# Fitting a nanobody to the helical face of a response regulator

Let's begin with the surface our nanobody covers. It is a mostly helical face of a response regulator from Micromonosporaceae, where aspartates and a glutamate lie beside exposed leucines, with a proline-bearing stretch nearby. The structures and binding effects we discuss are all computed, and none has been measured.

The target, possibly one domain of the full protein: MALIMVVDDDVDVRDLIELTLRTDGHDVLSANDAPEALTAMRENQPDLLVTDQMMPGMTGLELIRAMREDHTIAEIPVILLTGADKHRDLFSVDRWLEKPFSPARLRSHVQALLNRSASHRS

The starting nanobody: QVQLVESGGGLVQAGGSLRLSCAASGSVKSIRLMGWYRQAPGKQRDFLAVIFKRERTFYADSVKGRFTISRDNAKNTAYLQMNSLKVEDTAVYYCAAYTRSGGTQFYWGQGTQVTVSS

A model of the two together, with the target as the first chain:
Amino acid sequence: MALIMVVDDDVDVRDLIELTLRTDGHDVLSANDAPEALTAMRENQPDLLVTDQMMPGMTGLELIRAMREDHTIAEIPVILLTGADKHRDLFSVDRWLEKPFSPARLRSHVQALLNRSASHRS
Amino acid sequence: QVQLVESGGGLVQAGGSLRLSCAASGSVKSIRLMGWYRQAPGKQRDFLAVIFKRERTFYADSVKGRFTISRDNAKNTAYLQMNSLKVEDTAVYYCAAYTRSGGTQFYWGQGTQVTVSS
Repeated sequence: MALIMVVDDDVDVRDLIELTLRTDGHDVLSANDAPEALTAMRENQPDLLVTDQMMPGMTGLELIRAMREDHTIAEIPVILLTGADKHRDLFSVDRWLEKPFSPARLRSHVQALLNRSASHRS
Repeated sequence: QVQLVESGGGLVQAGGSLRLSCAASGSVKSIRLMGWYRQAPGKQRDFLAVIFKRERTFYADSVKGRFTISRDNAKNTAYLQMNSLKVEDTAVYYCAAYTRSGGTQFYWGQGTQVTVSS
């Protein structure tokens, strides 16, 4: 079980991600944009971030950059949701997932990152 | 508060078809999506399909092309048409509903058994 931050301006995608993660027994924080997400992460210290790349205002990559500059949340692992594979080379992203994505693939990426974090901390 | 009742499960021969139904009652106006999951003995509950109020759909790769989710918004009912059934599809099938009314909540039905025999 983990606390997971989910950010996507597409309400249907956000609801699907939240349902997927809560079904696996995780707690979920959700936001519809990056400023709201930063506030929530600073207050709640989630274990993982799932963010869309293409959002109005601040993009997913810009959100990640802002996170990395705040030492209290800088090390939170990130899954980036993207419309194409061109983001595979991004250094600040732990995993990425091409949209349209399957919930099963999201679940697999989440589990892999949470297992890595648990192994690292122990 | 939302209640979900599954129906349509049973015994079927491999290669056959079944159609599951999930009727929602209670605070149904708040339902944003409905979905189907399954759980085989000793395994995790697996995602199969979801459908949104606007009929956008998402499927697990393992059932894409064989299963079709649909909904009747007037009846607040979701359906799962399952074709080309295999023995490995044997499981308890659960309906789920996701709401956003005063907070986020999701609800499960009690499940309906599907058994596929060779």

Numbering is sequential along each chain and follows no antibody scheme. Each step makes one replacement in the nanobody and is compared with the parent, the best design so far.

## Arginine 54 to serine

We start in CDR2, where Arg54 has no lasting contact with the target. With serine there, predicted affinity holds level, and we keep the parent. Ser54 only grazes the target's Asp12, so there is probably little to gain or lose.

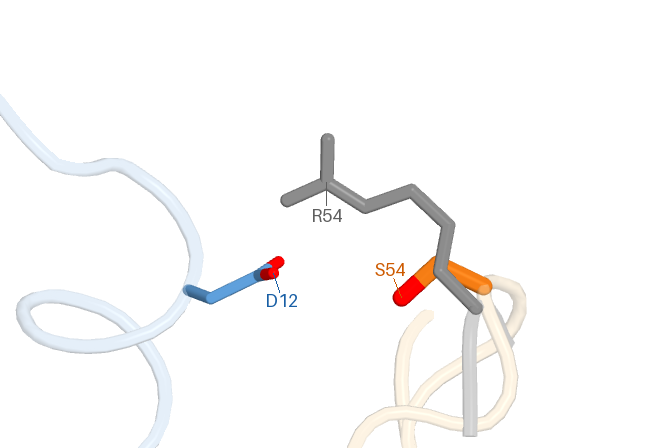
Arginine 54 to serine near the target's Asp12, with the old side chain gray, the new one orange and the target blue. Only one of the repeated predictions is pictured each time, with dashes for its possible hydrogen bonds; the text counts only contacts that most of the models share.

## Phenylalanine 106 to glutamine

Over in CDR3, Phe106 rests against the target's Leu19 and Arg22. Swapping it for glutamine leaves the ranking about the same, and the parent stays. Gln106 still meets Leu19, while the nanobody's Thr104 picks up Arg22, which may compensate for the missing ring.

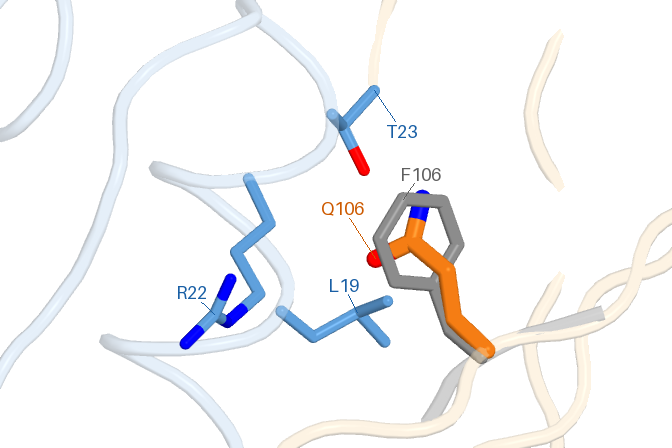
Phenylalanine 106 to glutamine, with the target's Leu19, Arg22 and Thr23.

## Valine 50 to isoleucine

Val50, in CDR2, touches the target's Leu16, and isoleucine makes it one carbon larger. This replacement is predicted to diminish binding. No reliable bound arrangement emerges, so we can only suspect that the space beside Leu16 is already full.

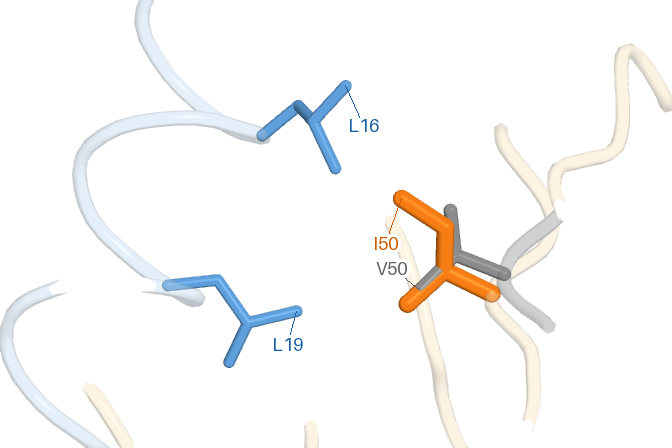
Valine 50 to isoleucine, beside the target's Leu16 and Leu19.

## Threonine 104 to leucine

Next we put leucine in place of CDR3's Thr104, which has no consistent target partner in this parent. The variant ranks alongside the parent and is set aside. Leu104 leans on the target's Glu18, and the framework's Tyr37 and Phe47 reach the target's Leu19 and Leu16, respectively. But the nanobody's Tyr98 loses Leu19, so the changes may cancel.

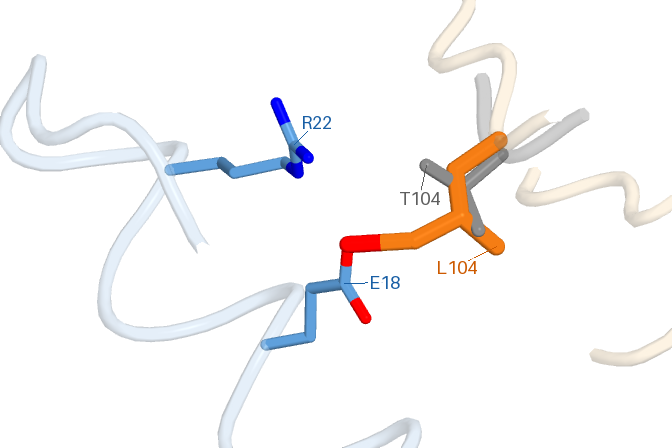
Threonine 104 to leucine, with the target's Glu18 and Arg22.

## Phenylalanine 58 to lysine

Phe58 of CDR2 lies against the target's Leu16. What happens with lysine there? Predicted affinity falls, and the complex cannot be placed with confidence. A plausible reason is that a flexible, charged chain makes a poor cover for a hydrophobic leucine.

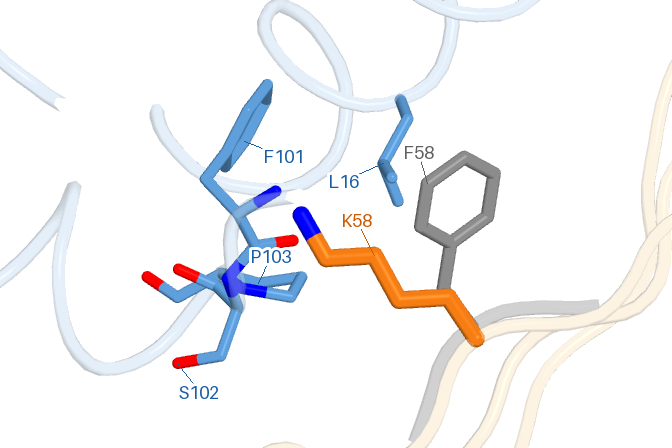
Phenylalanine 58 to lysine, overlaid on the parent's pose, with the target's Leu16, Phe101, Ser102 and Pro103.

## Tyrosine 98 to leucine

Tyr98, in CDR3, spans the target's Asp15, Glu18 and Leu19, and hydrogen bonds to Glu18. With leucine in its place, the design outperforms in silico and becomes the parent. Leu98 stays against Asp15 and Glu18 without the hydrogen bond, and the nanobody's Phe106 now reaches the target's Thr23. Perhaps the smaller side chain lets the loop settle more comfortably on the helix.

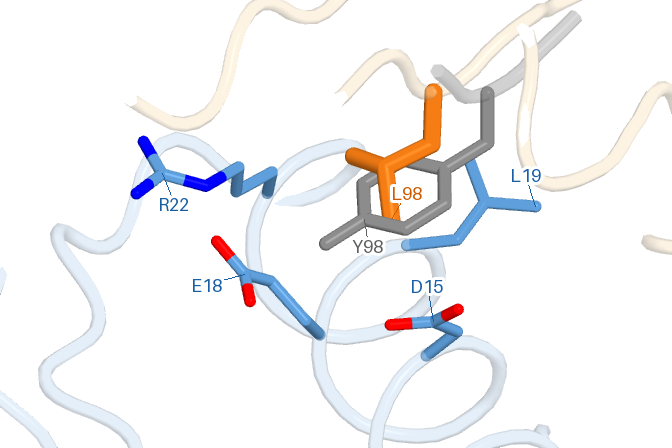
Tyrosine 98 to leucine, among the target's Asp15, Glu18, Leu19 and Arg22.

## Arginine 56 to lysine

Back in CDR2, Arg56 forms salt bridges with the target's Asp10 and Asp12 and lies against the latter. Lysine here ranks about equally, so arginine stays. Lys56 pairs only with Asp12, which suggests that a positive charge reaching this aspartate is enough.

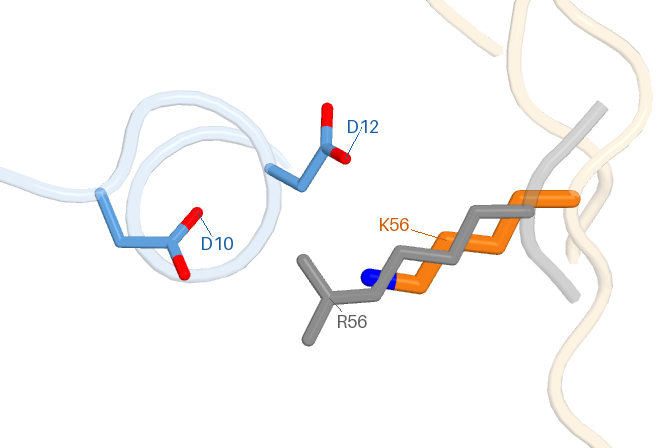
Arginine 56 to lysine, with the target's Asp10 and Asp12.

## Arginine 56 to isoleucine

Now the same arginine, paired with those target aspartates, gives way to uncharged isoleucine. Predicted affinity falls sharply. We have no dependable structure to inspect, but a branched hydrocarbon cannot form salt bridges, and their loss is the likely cost.

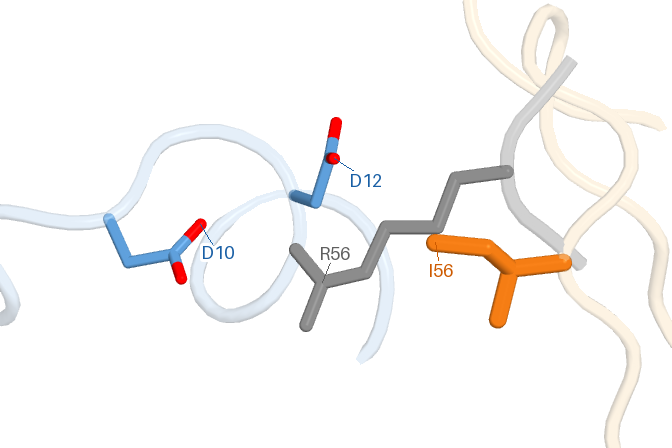
Arginine 56 to isoleucine, near the target's Asp10 and Asp12.

## Phenylalanine 52 to leucine

In this parent, CDR2's Phe52 covers the target's Asp12 and Leu16. Change it to leucine, and the design ranks lower. Leu52 retains Asp12 but not Leu16, while the nanobody's Arg32 gains packing against the target's Asp15. The shorter, forked side chain may fit this space less well than the flat ring.

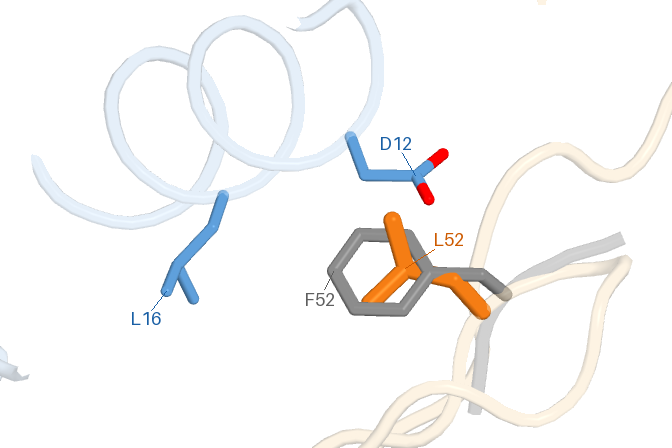
Phenylalanine 52 to leucine, with the target's Asp12 and Leu16.

## Arginine 56 to valine

We return to Arg56, the partner of the target's Asp10 and Asp12, and try valine. The variant underperforms badly in silico. Val56 makes no sustained contact with the target. Taken with lysine and isoleucine, this points to a need for both reach and positive charge.

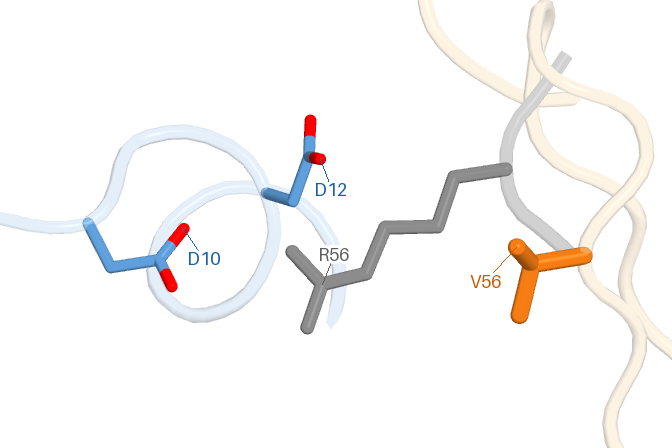
Arginine 56 to valine, with the target's Asp10 and Asp12.

## Phenylalanine 106 to valine

Phe106 now touches the target's Leu19, Arg22 and Thr23, and this step shrinks it to valine. Predicted affinity rises substantially, and we carry Val106 forward with Leu98.

Valine keeps Leu19 and Arg22, but both it and the framework's Tyr37 let go of Thr23. Those contacts alone don't explain the gain. A compact hydrophobic group may seat CDR3 better than a bulky ring or polar glutamine, although glutamine was tried on a different parent.

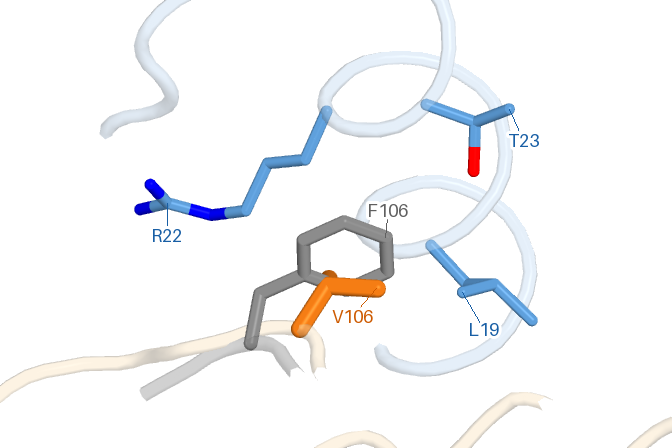
Phenylalanine 106 to valine, beside the target's Leu19, Arg22 and Thr23.

## Arginine 54 to serine, on the current parent

Arg54 still has no regular target partner, and serine comes up again. The ranking hardly moves, so the parent stands. This time Ser54 hydrogen bonds to the target's Asp12, a bond that may be worth little more than the ones to water it replaces.

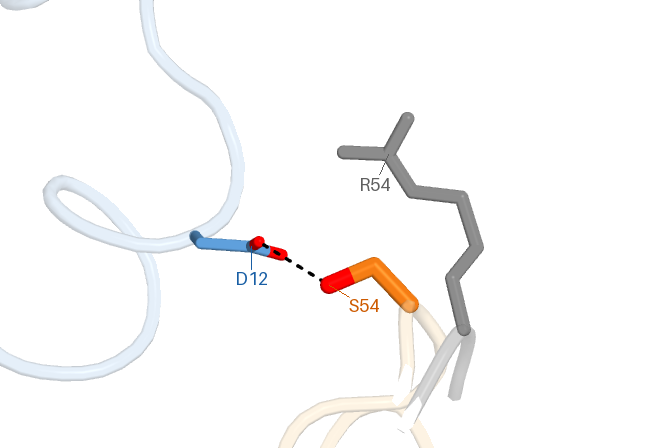
Arginine 54 to serine, next to the target's Asp12.

## Phenylalanine 52 to methionine

Here Phe52, still against the target's Asp12 and Leu16, becomes methionine. Predicted binding is essentially unchanged, and we keep phenylalanine. Met52 touches only Asp12, while the framework's Tyr37 regains the target's Thr23. Leucine also lost Leu16, so that loss alone cannot explain its lower rank. Methionine's flexibility, or the changed parent, may make the difference.

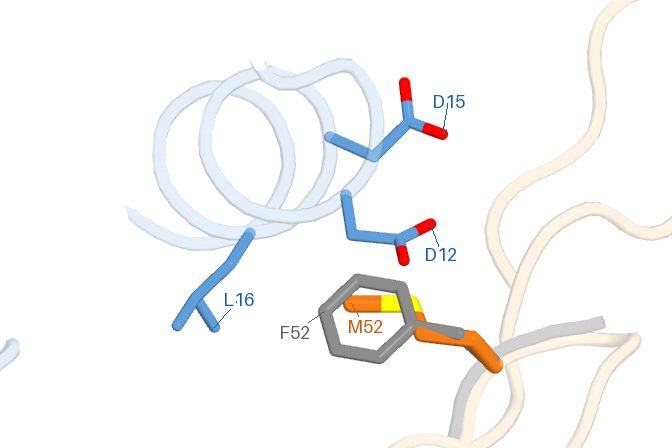
Phenylalanine 52 to methionine, with the target's Asp12, Asp15 and Leu16.

## Arginine 100 to proline

The nanobody's Arg100, in CDR3, makes salt bridges to the target's Asp15 and Glu18. Proline here is predicted to diminish binding. It finds no lasting partner, and the nanobody's Leu98 loses the target's Glu18 and Leu19, though CDR1's Arg32 gains packing against Asp15. Removing the charge probably hurts, and proline's constrained backbone may also reshape the loop.

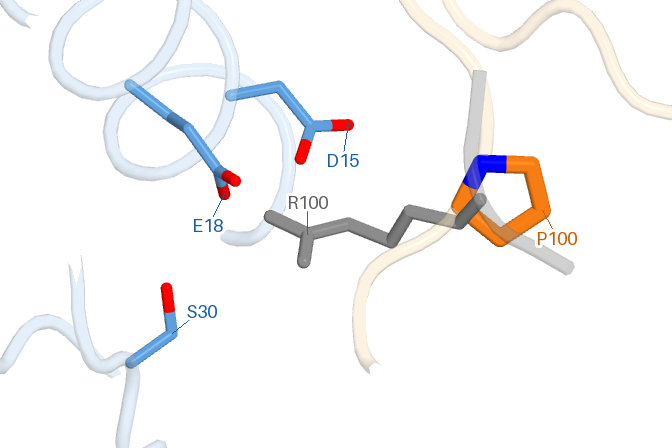
Arginine 100 to proline, with the target's Asp15, Glu18 and Ser30.

## Phenylalanine 58 to tyrosine

Phe58 now sits against the target's Leu16 and Pro103, and tyrosine adds a hydroxyl to its ring. The two designs rank about level, so the parent remains. Tyr58 keeps those contacts, extends to the target's Pro100 and Phe101, and hydrogen bonds to the Phe101 backbone. The framework's Tyr37 also meets the target's Thr23. Recalling lysine, we might infer that the ring already does the useful work.

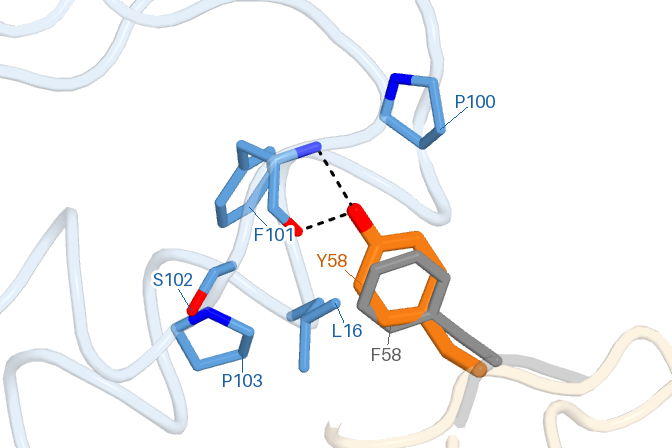
Phenylalanine 58 to tyrosine, with the target's Leu16, Pro100, Phe101, Ser102 and Pro103.

## Threonine 104 to arginine

By now Thr104 hydrogen bonds to the target's Glu18 and nestles against both it and Arg22. With arginine instead, the design ranks worse. Arg104 forms salt bridges with the target's Asp15 and Glu18, but the nanobody's Arg100 loses Glu18, and its Leu98 loses the target's Leu19. Unlike the uncharged leucine tried earlier, arginine seems to compete for an acid that already has a partner.

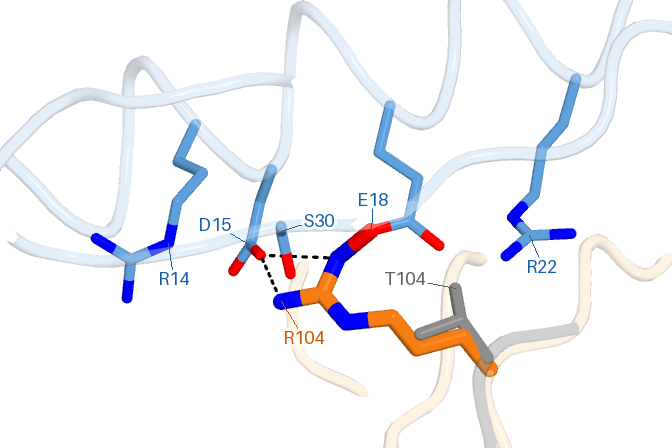
Threonine 104 to arginine, among the target's Arg14, Asp15, Glu18, Arg22 and Ser30.

## Leucine 33 to tyrosine

Let's turn to CDR1, where Leu33 touches the target's Asp15. When it becomes tyrosine, predicted affinity falls steeply. The binding geometry is too uncertain to interpret, though a large, rigid ring may simply not fit against the helix here.

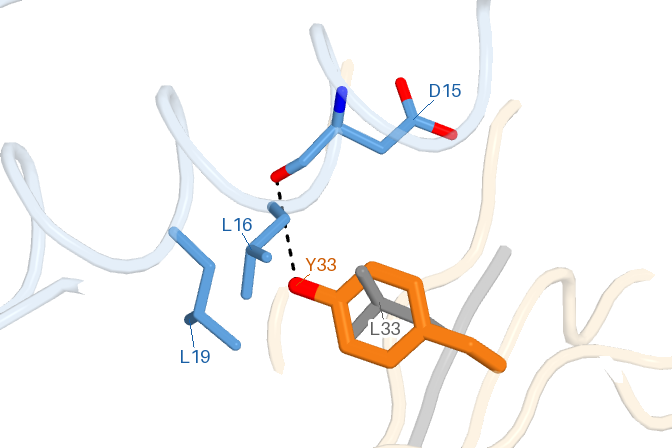
Leucine 33 to tyrosine, near the target's Asp15, Leu16 and Leu19.

## Leucine 98 to lysine

Leu98 lies across the target's Asp15, Glu18 and Leu19, so lysine puts a positive charge beside the acids. The variant ranks far lower. Lys98 keeps the packing and pairs with both acids, and the framework's Asp46 pairs with the target's Arg107. However, the nanobody's Arg100 loses its salt bridges, and its Thr104 no longer rests on Glu18. Lysine appears to displace a better arrangement, and may also pay for shedding water.

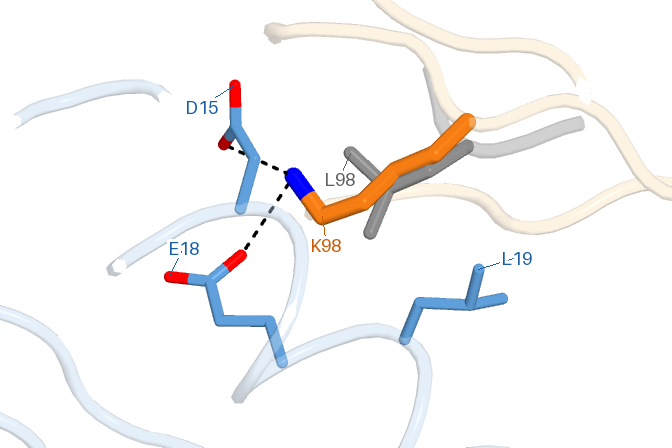
Leucine 98 to lysine, with the target's Asp15, Glu18 and Leu19.

## Leucine 33 to methionine

Leu33, against the target's Asp15, now becomes the longer, unbranched methionine. This design underperforms in silico. Met33 reaches the target's Leu16 and Leu19 as well as Asp15, and the framework's Asp46 forms a salt bridge with the target's Arg107. The added contacts don't account for the decline, though tyrosine and methionine together suggest that extra length is unwelcome.

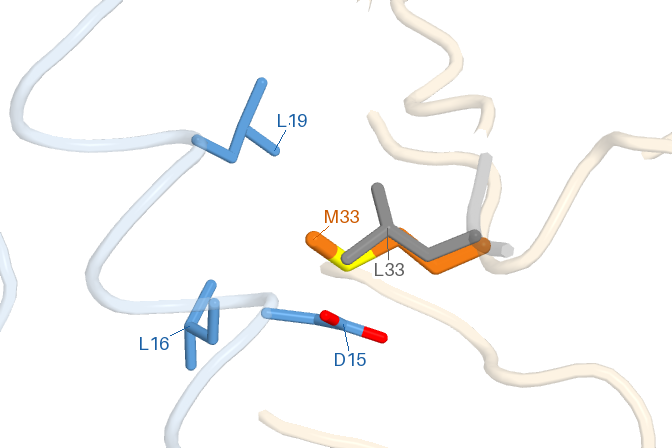
Leucine 33 to methionine, beside the target's Asp15, Leu16 and Leu19.

## Tyrosine 98 to leucine with phenylalanine 106 to valine

The best design carries these two CDR3 replacements. It ranks far higher than the starting nanobody, and its interface is predicted with confidence.

Its sequence is: QVQLVESGGGLVQAGGSLRLSCAASGSVKSIRLMGWYRQAPGKQRDFLAVIFKRERTFYADSVKGRFTISRDNAKNTAYLQMNSLKVEDTAVYYCAALTRSGGTQVYWGQGTQVTVSS

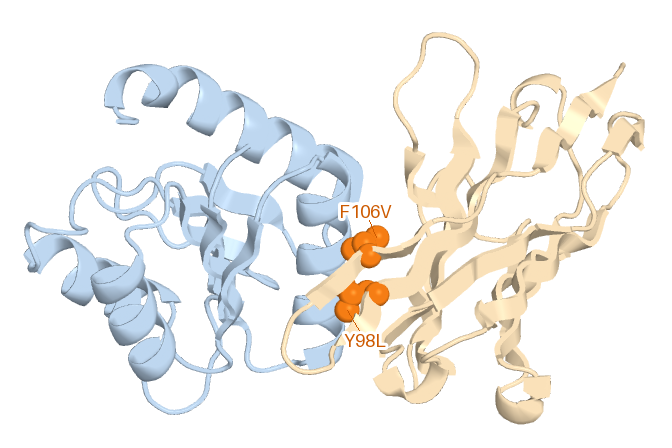
The whole final complex, with the target pale blue, the nanobody pale orange, and its Leu98 and Val106 side chains as orange spheres.

So what does this target want? The predictions favor long, positive side chains at its acidic patches: arginine or lysine at nanobody position 56 for the target's Asp10 and Asp12 region, and arginine at 100 for Asp15 and Glu18. They favor hydrophobic cover for the target's Leu16, with valine at 50, phenylalanine or tyrosine at 58, and phenylalanine at 52, where methionine is tolerated. Along the helix, they prefer leucine at 33 and 98 and valine at 106. The framework's Tyr37, Phe47 and Trp108 complete the modelled packing, though no step tests them.

The same predictions argue against longer or bulkier residues at 33 and 50, leucine at 52, lysine at 58, uncharged branched residues at 56, proline at 100, and rival positive charges at 98 or 104. On this surface, extra contacts often bring no predicted benefit, and both gains come from trimming an aromatic side chain in CDR3 to a smaller hydrophobic one.